User: The target is a Streptomyces NUDIX hydrolase: MPRAQWVRTQPQTLLASCVLVLDRQDRVLLLRYGPGNPSSGSWWLPGGMLDHGEDPWAAARREMLEETGIEIGPEPVLLGIGHRGDVLGTGPVLDCLFHAGTLTEGVRVRLSEEHDRHGLFSLDELDGLRLTARRATLTALHAAARERSVVYLREGLPL

The starting minibinder is: DEVEEVLAAPDAAERLIAYTQRLIRRDPMSSAELVEMSLLAYFLLARYMPQVNAEDMRRHLARVRAMPPEEIKRTIRRLLFRLSQ

In silico complex, binder last:
């Protein structure tokens, strides 16, 4: 069996990348989905699905630039890998979570059409937000960034 | 119409899975199939929002019909990302 044919018989998983950006007070950059969007009013990290031919860091950089206008890199800092086995009956997702460093003074966020607000939030302030996914994911990634460690997440929870 | 068909579909998740597998594998998809895929993703995502009605879906349909196929694919990936959260 040719390799290309064999690969099509293997397990299939969607791949996503997300980026944790902190400021000097260790607050987390989050984006809010805007009106006309089914997730309107909910906040999460910059990120998105990989395109064909991208590695996870390339996707993280592209999504960060598209969603915020900010260029990050050039070197990746991995914070974690996450696996969710079945999302809403649509199959599994593997997440690659990166630390993109500290937001410097004077850097401006320029939002795409998907989002209508951005903000920098302490972990304590997350309780006041509607999040698209688990708060525990953000807490675990924040801790990993500060400890310079890598976390494995199962269903959004650290192991 | 296409919106009413999706709203009435009891198998929306199964159909989205099948389309997603085709997209991952780079199997050919027509513009009409990409539009339908985006409607399925929109509908399933809306289950976690307070309310999505037929007018919201018709506005989405109008937007994606005006897009070239590559922009529809990008829109689908953004919807799938949000479904995956």
């Amino acid at each position: 069996m040719p390799r290309a044919q064999w690969v099509r018989t293997q397990p299939q998983t969607l791949l996503a990348s997300c980026v944790l950006v902190l400021d000097r007070q260790d607050r987390v950059l989050l984006l809010r989905y805007g009106p006309g969007n089914p997730s309107s009013g909910s906040w999460w990290l910059p990120g998105g699905m990989l395109d064909h031919g991208e590695d996870p860091w390339a996707a993280a950089r592209r999504e960060m630039l598209e969603e915020t206008g900010i260029e990050i890199g050039p070197e990746p800092v991995l914070l974690g890998i996450g696996h969710r086995g079945d999302v809403l009956g649509t199959g599994p997702v593997l997440d690659c979570l990166f630390h993109a460093g500290t937001l410097t003074e004077g850097v401006r966020v320029r939002l795409s059409e998907e989002h209508d607000r951005h903000g920098l939030f302490s972990l304590d302030e997350l309780d006041g937000l509607r999040l698209t996914a688990r708060r525990a994911t953000l807490t675990a990634l924040h801790a990993a960034a500060r400890e310079r460690s890598v976390v494995y997440l199962r269903e959004g929870l650290p192991l | 119409d296409e919106v009413e068909e999706v709203l009435a579909a009891p198998d929306a998740a199964e159909r989205l899975i099948a389309y997603t597998q085709r997209l991952i594998r780079r199997d050919p998809m027509s513009s009409a199939e990409l539009v339908e895929m985006s409607l399925l993703a929109y509908f399933l995502l809306a289950r976690y929002m307070p309310q999505v009605n037929a007018e919201d879906m018709r506005r989405h349909l109008a937007r994606v019909r005006a897009m070239p196929p590559e922009e529809i694919k990008r829109t689908i990936r953004r919807l799938l990302f949000r479904l995956s959260q």

Expert: All structures and binding effects discussed here are computed predictions rather than measurements.

User: The first step puts glutamine in place of the binder's Arg82, which touches target Tyr33 and hydrogen-bonds to Asn37. Does the binder bind more or less avidly?

Expert: More avidly, the prediction suggests, so this becomes the working design. Gln82 keeps both contacts and adds hydrogen bonds to target Ser39, which may explain the gain. Binder Arg78 loses a salt bridge to target Glu66.

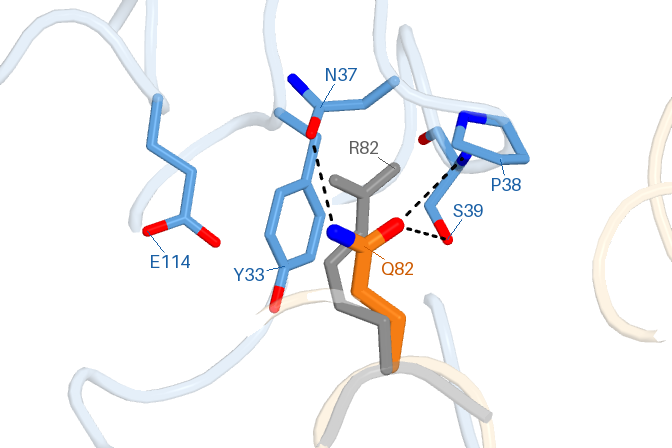
Glutamine (orange) in place of Arg82 (gray), with target Tyr33, Asn37 and Ser39 in blue. Only one of the repeated predictions is pictured each time, with dashes for its possible hydrogen bonds; some don't hold up in repeat predictions, and the text doesn't count them.

User: Binder Tyr42 rests against target Pro38. How would you describe the impact of lysine in its place?

Expert: Negative for predicted binding, so tyrosine stays. Lysine only grazes target Gly36 and Pro38, probably missing the broad face an aromatic ring offers proline.

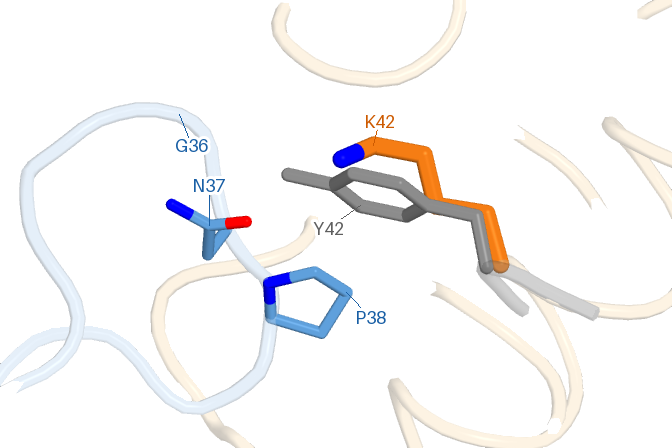
Lysine in place of Tyr42, with target Gly36, Asn37 and Pro38.

User: Should leucine in place of binder Thr20, which contacts target Leu14, be considered a gain-of-binding variant?

Expert: No, it is predicted to lose binding. Though larger, leucine merely brushes target Leu14 and Thr90. The compact threonine seems to fit better and remains.

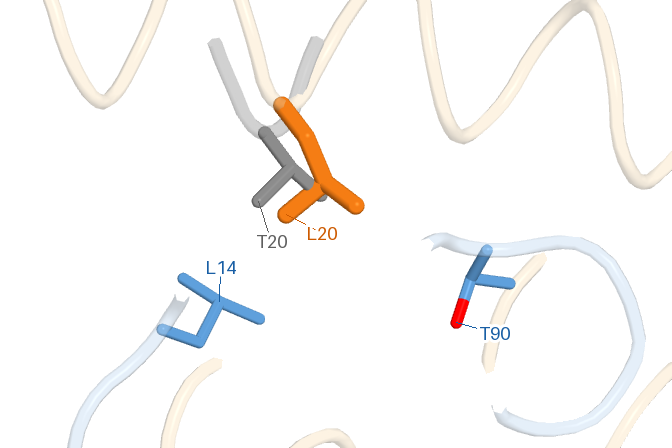
Leucine in place of Thr20, with target Leu14 and Thr90.

User: Binder Ile17 lies against the target loop at Gly89 and Thr90. Does arginine in its place weaken or strengthen the association?

Expert: It strengthens the modelled association and joins the working design. Arg17 still touches target Thr90, forms a salt bridge with Asp86 and hydrogen-bonds to the Gly89 backbone. These bonds may help, as may losing a beta-branched side chain from the binder's second helix.

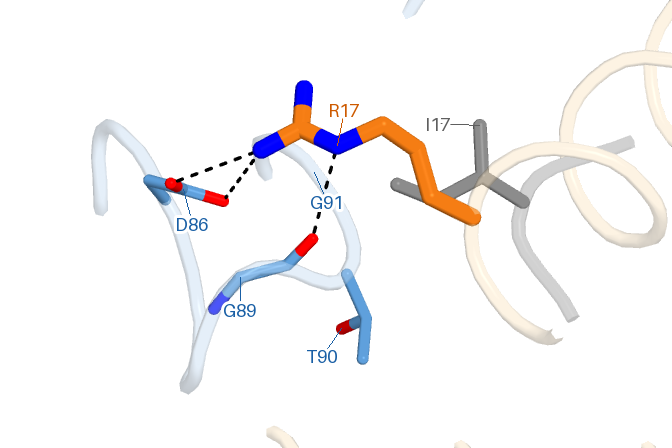
Arginine in place of Ile17, with target Asp86, Gly89 and Thr90.

User: Binder Asp27 forms a salt bridge with target Arg8. Does glutamate in its place improve binding?

Expert: No, the prediction is roughly neutral, and aspartate stays. Glutamate finds no lasting partner on the target, suggesting that this bridge contributes little.

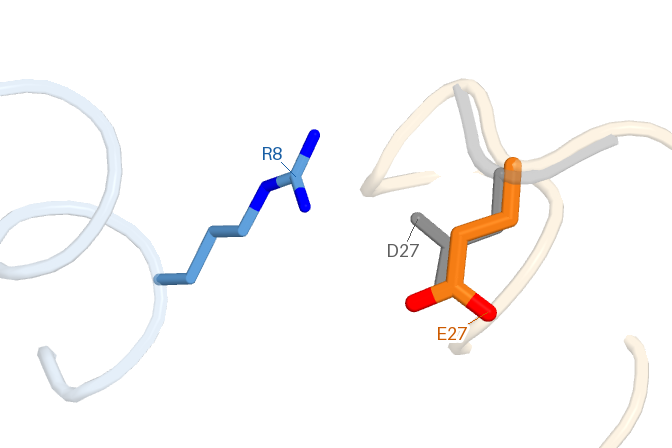
Glutamate in place of Asp27, with target Arg8.

User: With leucine in place of binder Arg17, which engages target Asp86, Gly89 and Thr90, is binding more or less avid?

Expert: Apparently neither; predicted binding looks unchanged, and arginine is kept. Leucine retains only the Thr90 contact, so the salt bridge seems dispensable. Both arginine and leucine suit helices better than isoleucine does, which could explain the earlier gain.

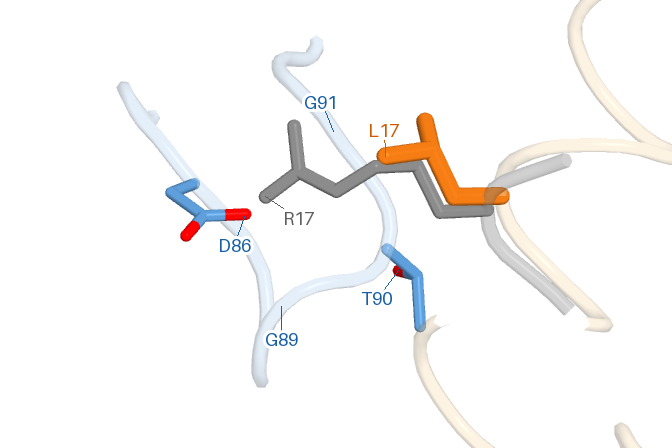
Leucine in place of Arg17, with target Asp86, Gly89 and Thr90.

User: Leu45, in the binder's third helix, touches target Pro38. What is the impact of valine in its place?

Expert: Positive in the predictions, and the replacement carries forward. Valine still meets Pro38, while binder Tyr42, Gln82 and Leu83 gain contacts with target Asn37, Pro38 and Thr90, respectively. The smaller side chain may let its neighbours settle closer.

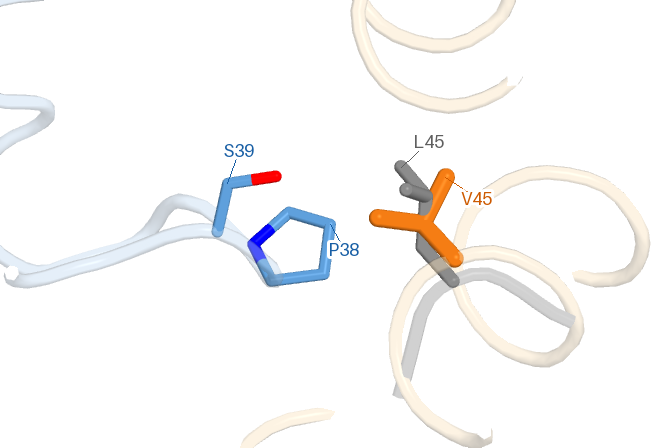
Valine in place of Leu45, with target Pro38 and Ser39.

User: Binder Ala13 sits against target Gly89. Is lysine in its place a gain-of-binding variant?

Expert: No, it loses computed binding, so alanine stays. Lysine contacts target Leu88 instead, and binder Leu80 loses touch with target Leu14. A long, charged side chain may fit poorly so near this loop.

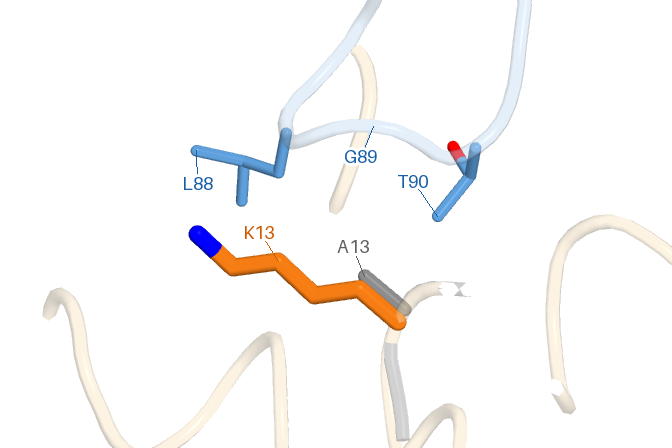
Lysine in place of Ala13, with target Leu88, Gly89 and Thr90.

User: Does lysine in place of binder Tyr48, which leans on target Leu88, weaken or strengthen the association?

Expert: It is predicted to strengthen it, and enters the working design. Lysine keeps the Leu88 contact, and binder Met49 reaches target Thr132. Binder Gln82 and Gln85 gain hydrogen bonds to target Glu114 and Asp95, respectively, while some contacts with target Gly36 and Asn37 disappear. The benefit may come from this wider adjustment.

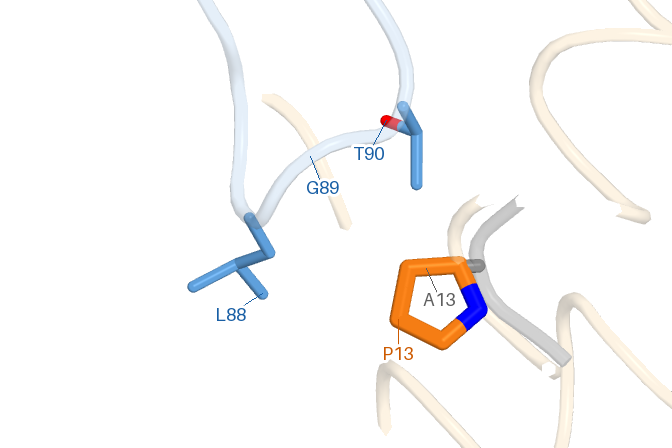
Proline in place of Ala13, with target Leu88, Gly89 and Thr90.

User: In the order of steps, proline in place of binder Ala13, which touches target Gly89, comes just before that replacement, while the working design still has Tyr48. Does it improve binding?

Expert: No, it is roughly neutral in the predictions, so alanine stays. Proline keeps the Gly89 contact, probably because it is compact and tolerated near the start of a helix. Of these two replacements, only Lys48 carries forward.

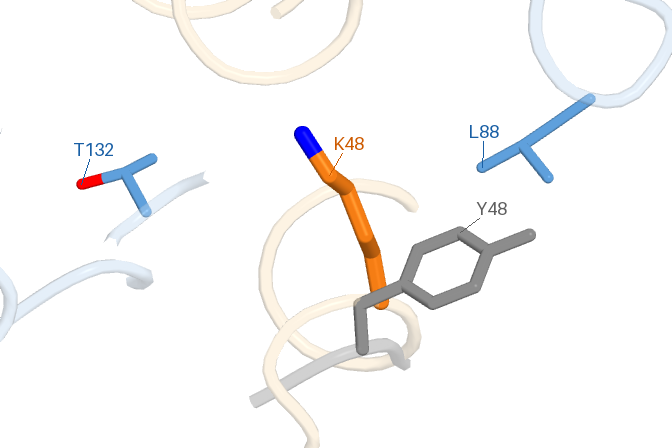
Lysine in place of Tyr48, with target Leu88 and Thr132.

User: With arginine in place of binder Ala13, still against target Gly89, does the binder bind more or less avidly?

Expert: Less avidly, by prediction, so alanine remains. Like lysine, arginine shifts to target Leu88. Contacts appear elsewhere, but some with target His52, Arg130 and Thr132 are lost. Again, the position seems to prefer something compact and uncharged.

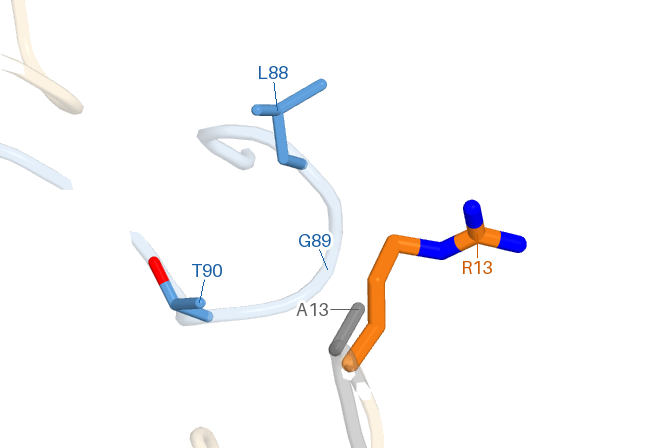
Arginine in place of Ala13, with target Leu88, Gly89 and Thr90.

User: Binder Leu23 only skims target His52. How would you describe the impact of glycine in its place?

Expert: Most likely negligible, as modelled, and leucine stays. The glycine backbone hydrogen-bonds to His52, while binder Ile24 loses its own such bond and binder Asp27 its bridge to target Arg8. Gains and losses may simply offset each other.

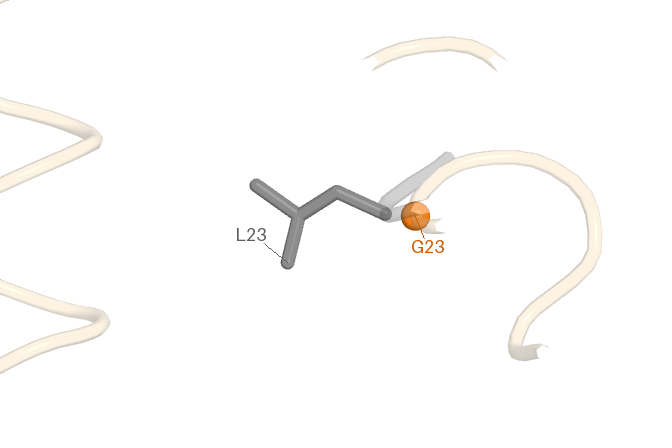
Glycine in place of Leu23, with no target residue near enough to show.

User: Arg77, in the binder's fifth helix, touches target Met49 and pairs with Asp51. Should proline in its place count as a gain-of-binding variant?

Expert: No, it is expected to lose binding, so arginine is retained. Proline still touches target Met49 but cannot form the salt bridge, and it may also distort this helix.

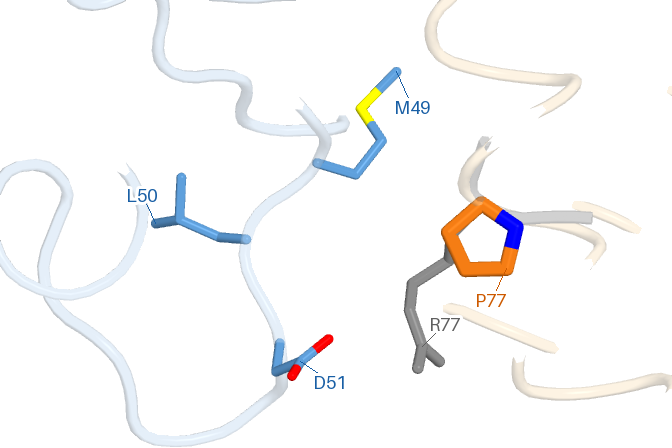
Proline in place of Arg77, with target Met49, Leu50 and Asp51.

User: Binder Arg25 touches target Arg8, despite their like charges, and hydrogen-bonds to its backbone. Does lysine in its place weaken or strengthen the association?

Expert: It does neither in the predictions, and arginine stays. Lysine touches target Arg8 and Gln12 and bonds to Arg8 through its own backbone, apparently an even exchange that preserves the charge.

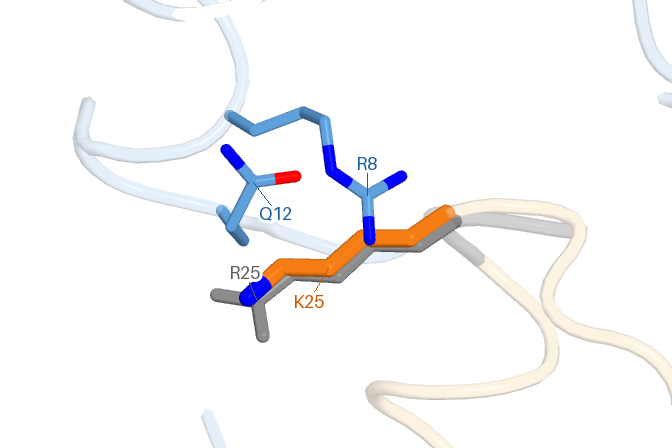
Lysine in place of Arg25, with target Arg8 and Gln12.

User: Binder Gln82 now contacts target Tyr33 and hydrogen-bonds to Ser39 and Glu114. Does isoleucine in its place improve binding?

Expert: No, it makes predicted binding worse, so glutamine stays. Isoleucine keeps the Tyr33 contact, but its side chain cannot hydrogen-bond. Since glutamine also outranks arginine, this site probably prefers a neutral polar group.

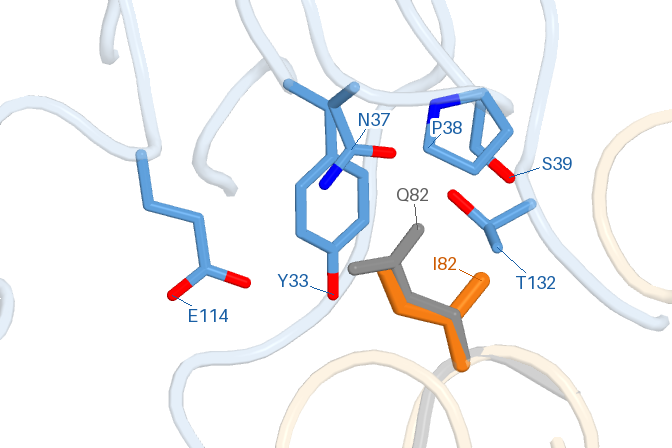
Isoleucine in place of Gln82, with target Tyr33, Ser39 and Glu114.

User: Which design ranks best overall?

Expert: The one combining Arg17, Val45, Lys48 and Gln82, which is predicted to bind far better than the start, with a confidently modelled interface: DEVEEVLAAPDAAERLRAYTQRLIRRDPMSSAELVEMSLLAYFLVARKMPQVNAEDMRRHLARVRAMPPEEIKRTIRRLLFQLSQ

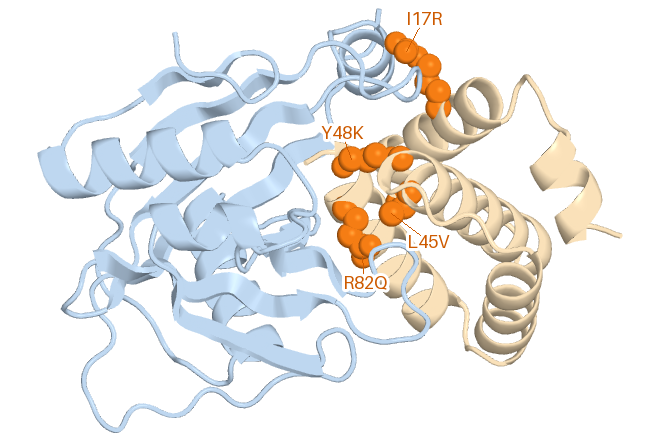
The whole complex, with the target pale blue, the binder pale orange and the replaced side chains as orange spheres.

User: What does this target want from a binder?

Expert: The predictions favor an interface built around the binder's fifth helix, with Arg77 pairing with target Asp51 and a neutral, polar Gln82 bonding to target Ser39 and Glu114. Binder Phe81 lies across target Ala16, Cys18 and Gly47 through Met49, and binder Gln85 meets target Trp44 and Asp95, though no step tests either position.

Against target Pro38, they favor an aromatic ring at binder position 42 and a small hydrophobic side chain at 45. Along the target loop from Asp86 to Thr90, they favor a compact residue at binder position 13, arginine or leucine at 17, and lysine over tyrosine at 48. Binder Thr20 suits target Leu14, while the replacements at binder positions 23, 25 and 27 matter little.

The binder choices they disfavor are long, positively charged side chains at 13, leucine at 20, lysine at 42, proline at 77 and isoleucine at 82.